# Residue replacements in a minibinder against phosphoribosylformylglycinamidine cyclo-ligase

The target was phosphoribosylformylglycinamidine cyclo-ligase from Pseudomonadota.

Target sequence: MTSGKNGITYAEAGVDIDAGNALVDRIKPAAKRTNRPGVASGLGGFGALFDLKAAGYQDPVLVAATDGVGTKLRIAIDTGLVDGVGIDLVAMCVNDLVCQGAEPLFFLDYFATGKLETDTAARIIEGIAEGCVQSGCALIGGETAEMPGMYPAGDFDLAGFAVGAMERGTALPEGVVEGDVLLGLASNGVHSNGYSLVRKLVEISGNTWESDCPFGDGKLGQALLTPTRLYVRQVLAAIRAGGVHALAHITGGGLTENLPRVLPEGMGATIDLDTWDLPPVFGWMAETGGIAEAEMLKTFNCGIGMIVVCAADRAEALAELLSAEGETVARIGTVTTTPGIAYTGKLL

Starting binder sequence: SEFDPEEYIEELEELLDELIENRGNISPSEIEDLLEEYVELFAEFITNLGEFDSEDFSKAMSLLFQVLKLLREEGGVDSLVFMMDSDGSVYYAS

Structure prediction before any mutation:
Amino acid sequence: MTSGKNGITYAEAGVDIDAGNALVDRIKPAAKRTNRPGVASGLGGFGALFDLKAAGYQDPVLVAATDGVGTKLRIAIDTGLVDGVGIDLVAMCVNDLVCQGAEPLFFLDYFATGKLETDTAARIIEGIAEGCVQSGCALIGGETAEMPGMYPAGDFDLAGFAVGAMERGTALPEGVVEGDVLLGLASNGVHSNGYSLVRKLVEISGNTWESDCPFGDGKLGQALLTPTRLYVRQVLAAIRAGGVHALAHITGGGLTENLPRVLPEGMGATIDLDTWDLPPVFGWMAETGGIAEAEMLKTFNCGIGMIVVCAADRAEALAELLSAEGETVARIGTVTTTPGIAYTGKLL
Amino acid sequence: SEFDPEEYIEELEELLDELIENRGNISPSEIEDLLEEYVELFAEFITNLGEFDSEDFSKAMSLLFQVLKLLREEGGVDSLVFMMDSDGSVYYAS
């Protein structure tokens, strides 16, 4: 089967053609919601053509990211709560693009499952479209595969392929110096990293996904499926305002490993753990597993999902701008000339 | 040189076969080499989108996914971010 602009091809899956066609009918409106300048059709072709000049670029450098969601998907599979994992997929890709200084432009998804359930797949892809809308990124194509020999019925996996652009010579990091301020942007919780440990901690605690959440309202599985926060529009606004020198997306490795990656050789930072409120989920995880503070900071985002490294004389204005864009902003520290991250205060 | 989707798919198939054959026995330096090869193939896919018909596009996407999955399993790769050259357009299969 071949579709013009939004082809979904089942060449390797041995798929039920009727279910595949039904899914395409559900995907087309979702993809249409993500349209933006630059989206164009080829000559009756599969997929979509993206025109960088129509998107406003004169001398662009492309930046690409590819990722999956990881073992967080097991929770979504086991509970049937699949509305958020598409947002997770997009966030994991596009938050990294913006850290290079790139504007996300288009996205391709890959959805694999043991048996195509049209309603479930459509909900997941609607989540992908929502992540794309929040990022100003167009869902221009993708692939859905039914693989009964590889996945049990009801199981699925996701991958994302995001492409963005920036004008040549505008890449981050650039201009980081001693005394630059670290602005921490609150996370939505655990995001999408560390879920093998999260799942083990739930087992140790004697809870199930249907248990009342021990750190908040509702059920534990639903709480742990809270989507990864998308920072793209807010951070692009900060970049355009001037004074941003670096961005760190806090993923696996936590604050300890991710922040140094965007700092010049020989530099580090001091972070004051007393400058933000720890989301209760992290306190619960540390208590449940007997996890030391240093290990928490090296494993999870601990409530800070993105760090903006900025000129000290711009920090107040940038914090106000980011707050007006909807971020919860804390001034969490400063850049130093001692490699590594020195923590003060207490996380736990 | 001219992009050939069938030859591209063969290169992806070779990378996948190598990962399957050496599953559980891939050294850290071998993972780095395989990641570099994957990044090159991914960039080639993105910059040649317009050269794929629907069958080849589906095959390439499936192979890219399978390679990524095995790289995550063998080397602990979470995500890949990289820059590419641009001439102002991205092509797709017709």

All structures and all effects of sequence changes were computed rather than measured.

## Trial 1: S58H/M84T/Y92L

In the starting binder, the first template, S58 hydrogen-bonded to target E143, M84 paired backbones with target L62, and Y92 had no steady partner. Carrying these replacements, the predicted complex appeared less stable than the template's. H58 and T84 kept those bonds, but binder F42, F57 and L64 lost contacts, suggesting disturbed hydrophobic packing.

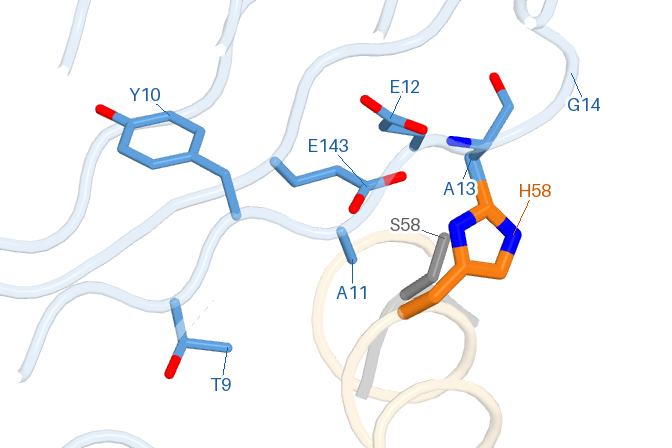
S58H (old side chain gray, new orange) beside target A11 and E143 (blue). In every panel, a dashed line is a polar contact in that particular model; the text follows the consensus of the predictions, so the two can differ.

## Trial 2: M61A/S62P/D78N

Binder M61 lay against target Y110, G142, E143 and F161, S62 hydrogen-bonded to target Y110, and D78 grazed target D67. This binder was a weaker predicted hit than the template. A61 gave up nearly all of methionine's contacts, probably leaving a cavity, while P62 lost the hydrogen bond and may have strained helix 3.

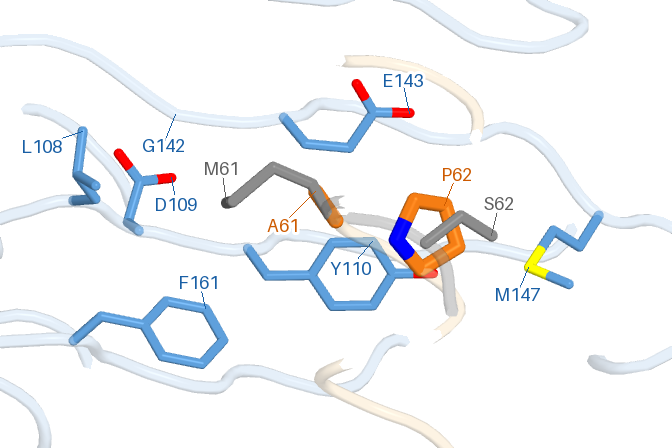
M61A/S62P with target Y110, G142, E143 and F161.

## Trial 3: S54R/F57Y

Binder S54 and F57, in helix 3, both rested on target F46. If tested, the variant would be expected to come out ahead of the template, and it was carried forward. Both new residues still met F46, and Y57 added a hydrogen bond to the backbone of target G142, plausibly anchoring the ring.

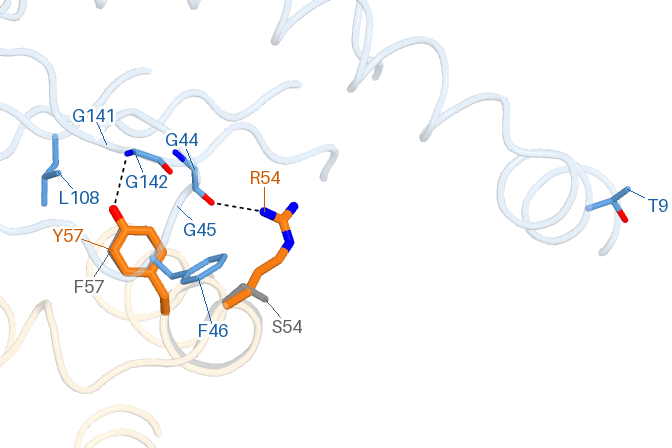
S54R/F57Y with target F46 and G142.

## Trial 4: R54N/Y57L

Binder R54 and Y57 shared target F46, with Y57 also bonded to target G142. With these replacements, the modelled complex appeared less stable than the template's. N54 only skimmed F46 and L57 had no steady contact, suggesting that the shorter side chains could not reach.

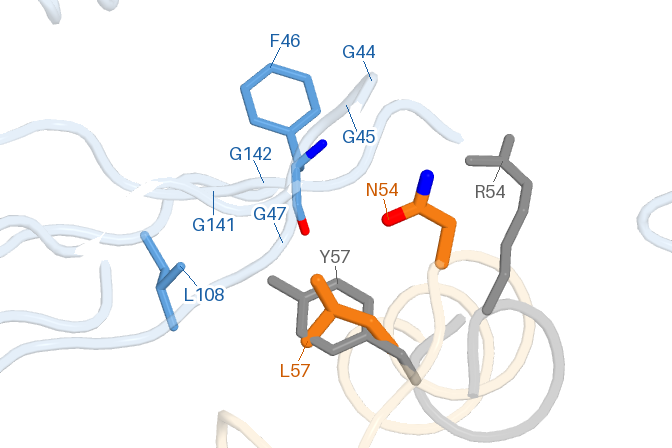
R54N/Y57L with target G45, F46 and G142.

## Trial 5: G50L/A93M

Binder G50, in helix 2, brushed target A48 and L49, and loop residue A93 brushed target Q100. The variant was predicted to be a far weaker hit than the template. L50 pressed against target L49, M93 had no steady partner, and binder L64 lost target F161. Leucine may have crowded a site suited to glycine.

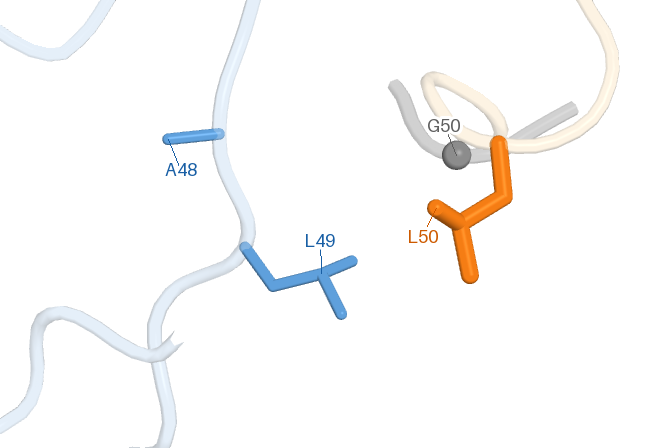
G50L with target A48 and L49.

## Trial 6: Y38R/I46F

In binder helix 2, Y38 grazed target T66 and F161, and I46 sat against target F106 and V163. In a test, this variant would be expected to fall far behind the template. R38 made no steady contact. The new phenylalanine met target L108, F161 and V163, perhaps displacing binder F42, which lost F161.

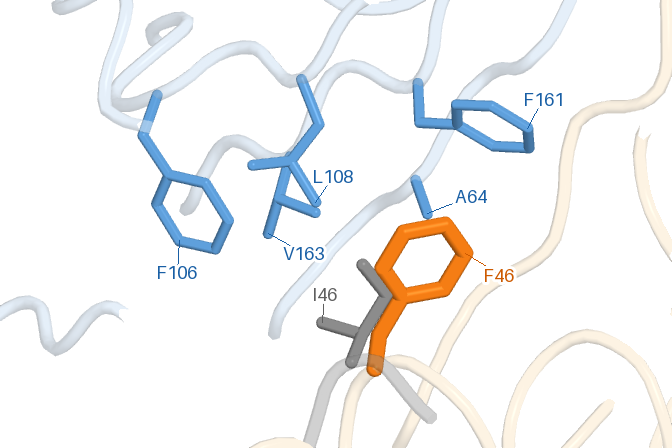
I46F with target F106, L108, F161 and V163.

## Trial 7: M61H/K69W/D85E

Binder M61 occupied the patch around target Y110 and F161, while K69 and D85 formed salt bridges with target D157 and R168, respectively. The resulting complex was computed to be less stable than the template's. H61 and E85 kept their partners, but W69 lost its bridge. That loss, or burial of polar histidine, could have been responsible.

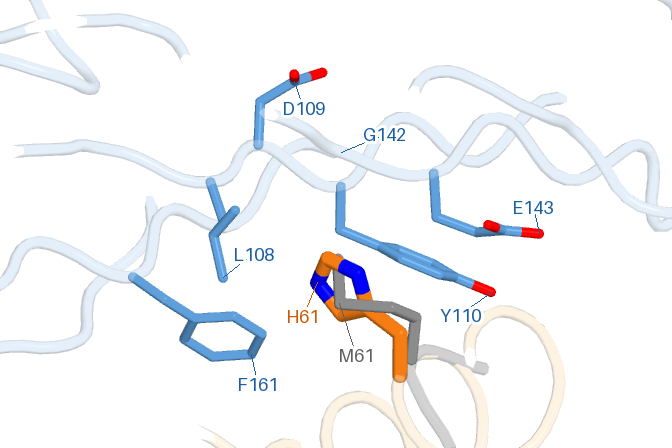
M61H with target Y110, G142, E143 and F161.

## Trial 8: S62T/S79G

Binder S62 now only brushed target Y110 and M147. Loop residue S79 touched target D67 and hydrogen-bonded to target D96. This binder was a stronger predicted hit and became the template. T62 nestled against target Y110 and hydrogen-bonded to it, and binder M61 gained target L108, although G79 lost the D96 bond. Threonine's methyl group may have improved the fit, or glycine may have relaxed the loop.

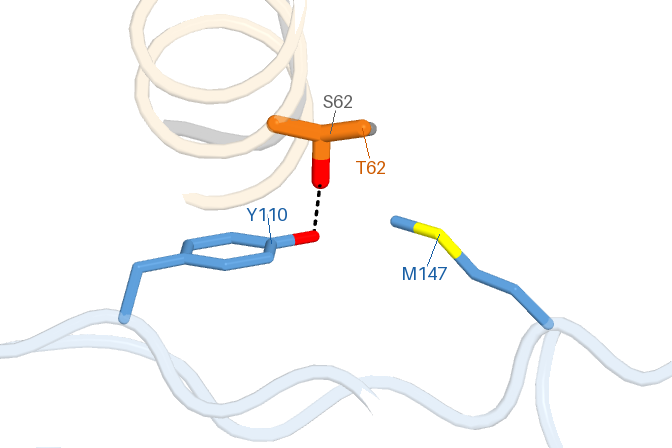
S62T with target Y110 and M147.

## Trial 9: R54M/L80F

Binder R54 leaned on target F46, and strand residue L80 paired backbones with target T66. If tested, the variant would be expected to trail the template. Both interactions survived and M54 also reached target S3, so the contacts did not explain the result.

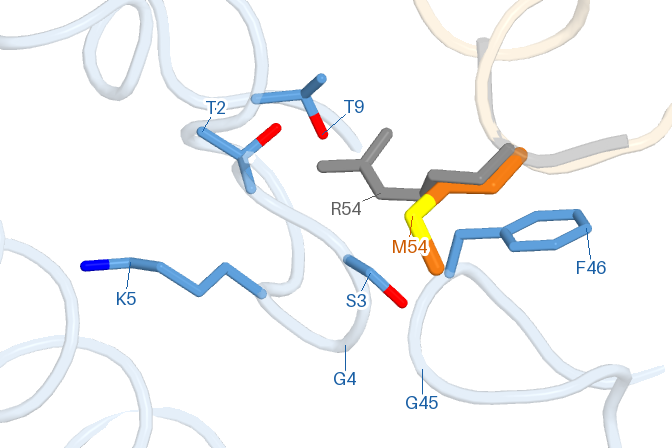
R54M with target S3 and F46.

## Trial 10: F65L/Q66N/F82V

Binder F65 lay among target Y110, A112, M147, D157 and A159, Q66 grazed target M147 and M150, and F82 covered target A64. Carrying these replacements, the predicted complex appeared far less stable than the template's. L65 retained only Y110 and A159, N66 had no steady partner, and V82 kept just its backbone bond to A64. The smaller side chains probably underfilled the spaces left by the rings.

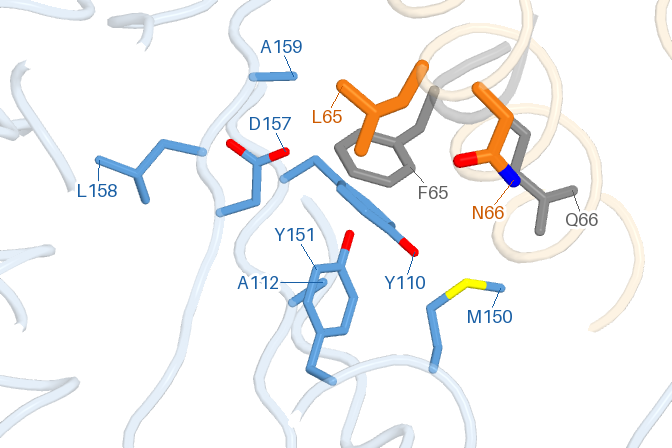
F65L/Q66N with target Y110, A112, M150 and A159.

## Trial 11: F65Y/Q66L/S86T

Binder F65 occupied that same pocket, while Q66 lightly touched the two target methionines and S86 skimmed target L62. The variant was predicted to be a stronger hit and became the template. Y65 kept the ring's contacts and hydrogen-bonded to target Y151 and D157, although binder K69 lost its salt bridge. L66 settled against target M147 and M150, and T86 against target L62. Both the pocket hydroxyl and the added nonpolar contact may have helped.

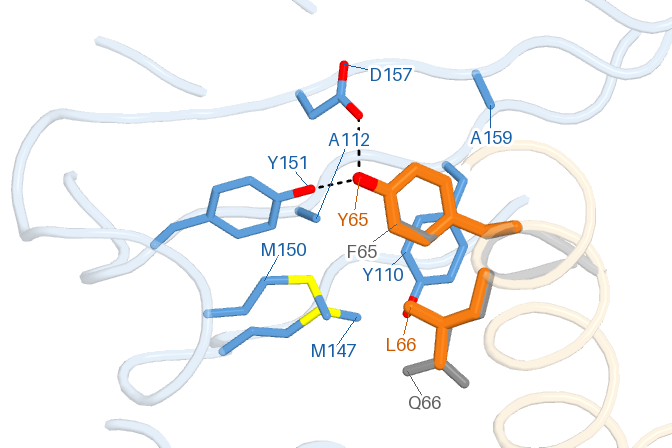
F65Y/Q66L with target M147, M150, Y151 and D157.

## Trial 12: L34Y/L64M

Binder L34 had no steady target contact, and L64 touched target F161. In a test, this variant would be expected to finish level with the template, which was retained. Y34 gained no partner and M64 still met F161, consistent with a conservative hydrophobic exchange.

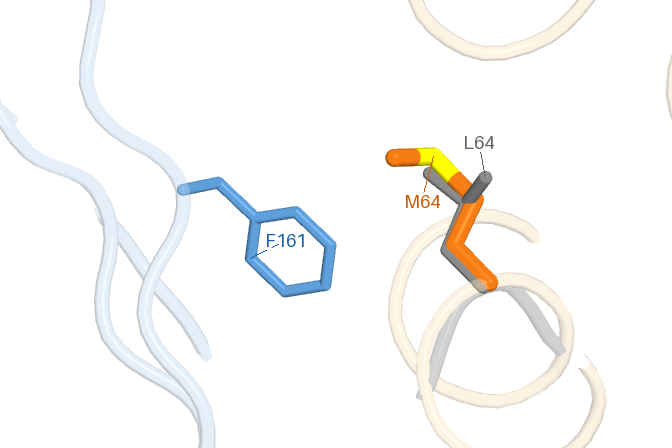
L64M with target F161.

## Trial 13: Y38F/Y57M/V81R

Binder Y38 grazed target T66 and F161, Y57 held target F46 and G142, and V81 lay against target D96 and Q100. The modelled complex appeared about as stable as before, so the template stayed. F38 remained peripheral and M57 lost tyrosine's contacts, but R81 hydrogen-bonded to Q100 and the D96 backbone. Gain and loss may have cancelled.

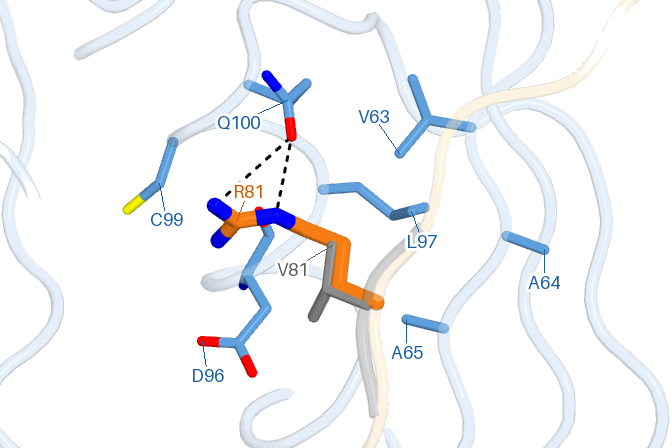
V81R with target V63, D96 and Q100.

## Trial 14: L16F/T62H/F82N

Binder L16 touched target I8, T62 met target Y10 and Y110, and F82 covered target A64. This binder was a far weaker predicted hit than the template. F16 lost I8, H62 exchanged Y10 for target M147, and N82 kept only its backbone bond. Lost hydrophobic packing was a likely cause, though no replacement was tried alone.

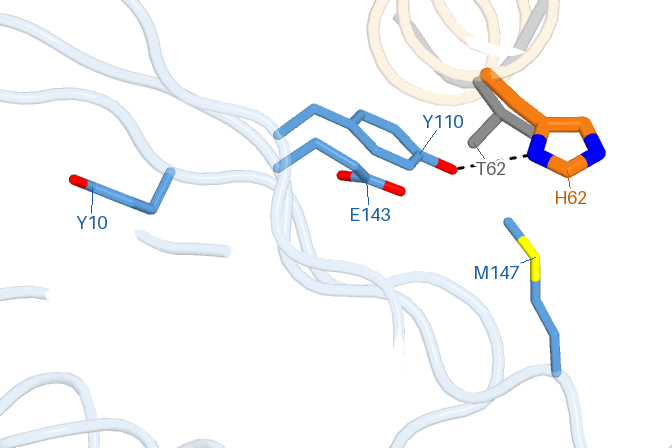
T62H with target Y10, Y110 and M147.

## Trial 15: E55K/K69S

Binder E55 had no steady partner, and K69 rested on target M150. If tested, the variant would be expected to roughly match the template, which was kept. K55 gained no contact and S69 merely brushed target D157, suggesting that neither position contributed much in this template.

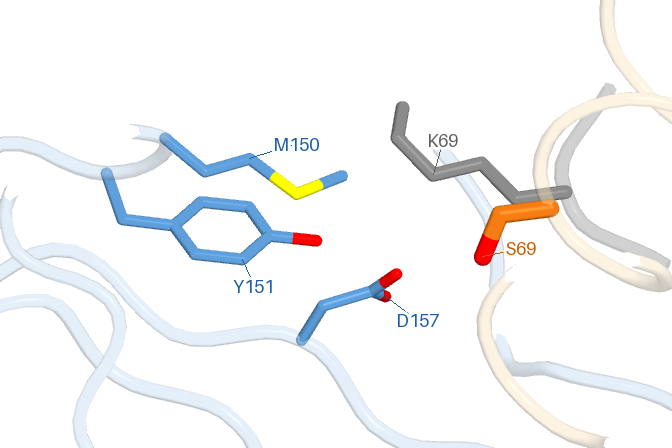
K69S with target M150, Y151 and D157.

## The final design and what the target favored

The best design carried S54R/F57Y/S62T/F65Y/Q66L/S79G/S86T. It was predicted to bind far better than the starting binder, with a confidently modelled interface.

Final sequence: SEFDPEEYIEELEELLDELIENRGNISPSEIEDLLEEYVELFAEFITNLGEFDREDYSKAMTLLYLVLKLLREEGGVDGLVFMMDTDGSVYYAS

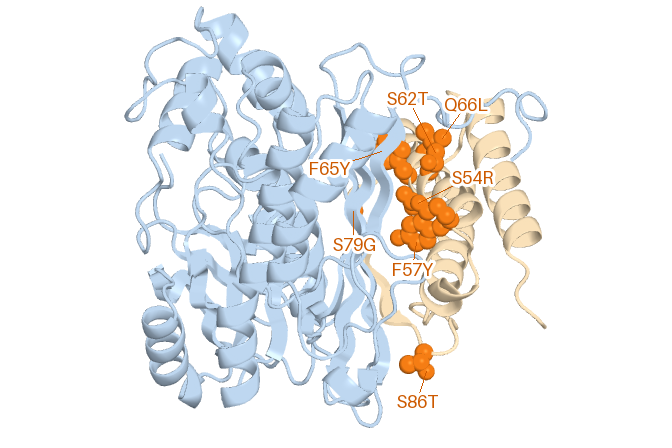
The final complex, with the target pale blue, the binder pale orange and the replaced side chains as orange spheres.

The predictions favored a binder strand whose L80, F82 and M84 paired backbones with target T66, A64 and L62. Alongside it, hydrophobic binder residues F42, I46, M61 and L64 covered the target sheet around F161, and binder R72 and D85 formed salt bridges with target D67 and R168.

In binder helix 3, they favored side chains combining packing with polar bonds: arginine at 54, which in the final model bridged to target E143, tyrosine at 57 and 65, and threonine at 62. Leucine at 66 suited the target's methionines. Methionine at 64 and serine at 69 were tolerated, as was methionine at 57 alongside Y38F/V81R.

The predictions disfavored variants that shrank binder residues 61, 65 or 82, enlarged 46 or 50, put histidine at 58, 61 or 62, or put proline at 62. Because replacements always came in groups, each single-position preference remained an inference.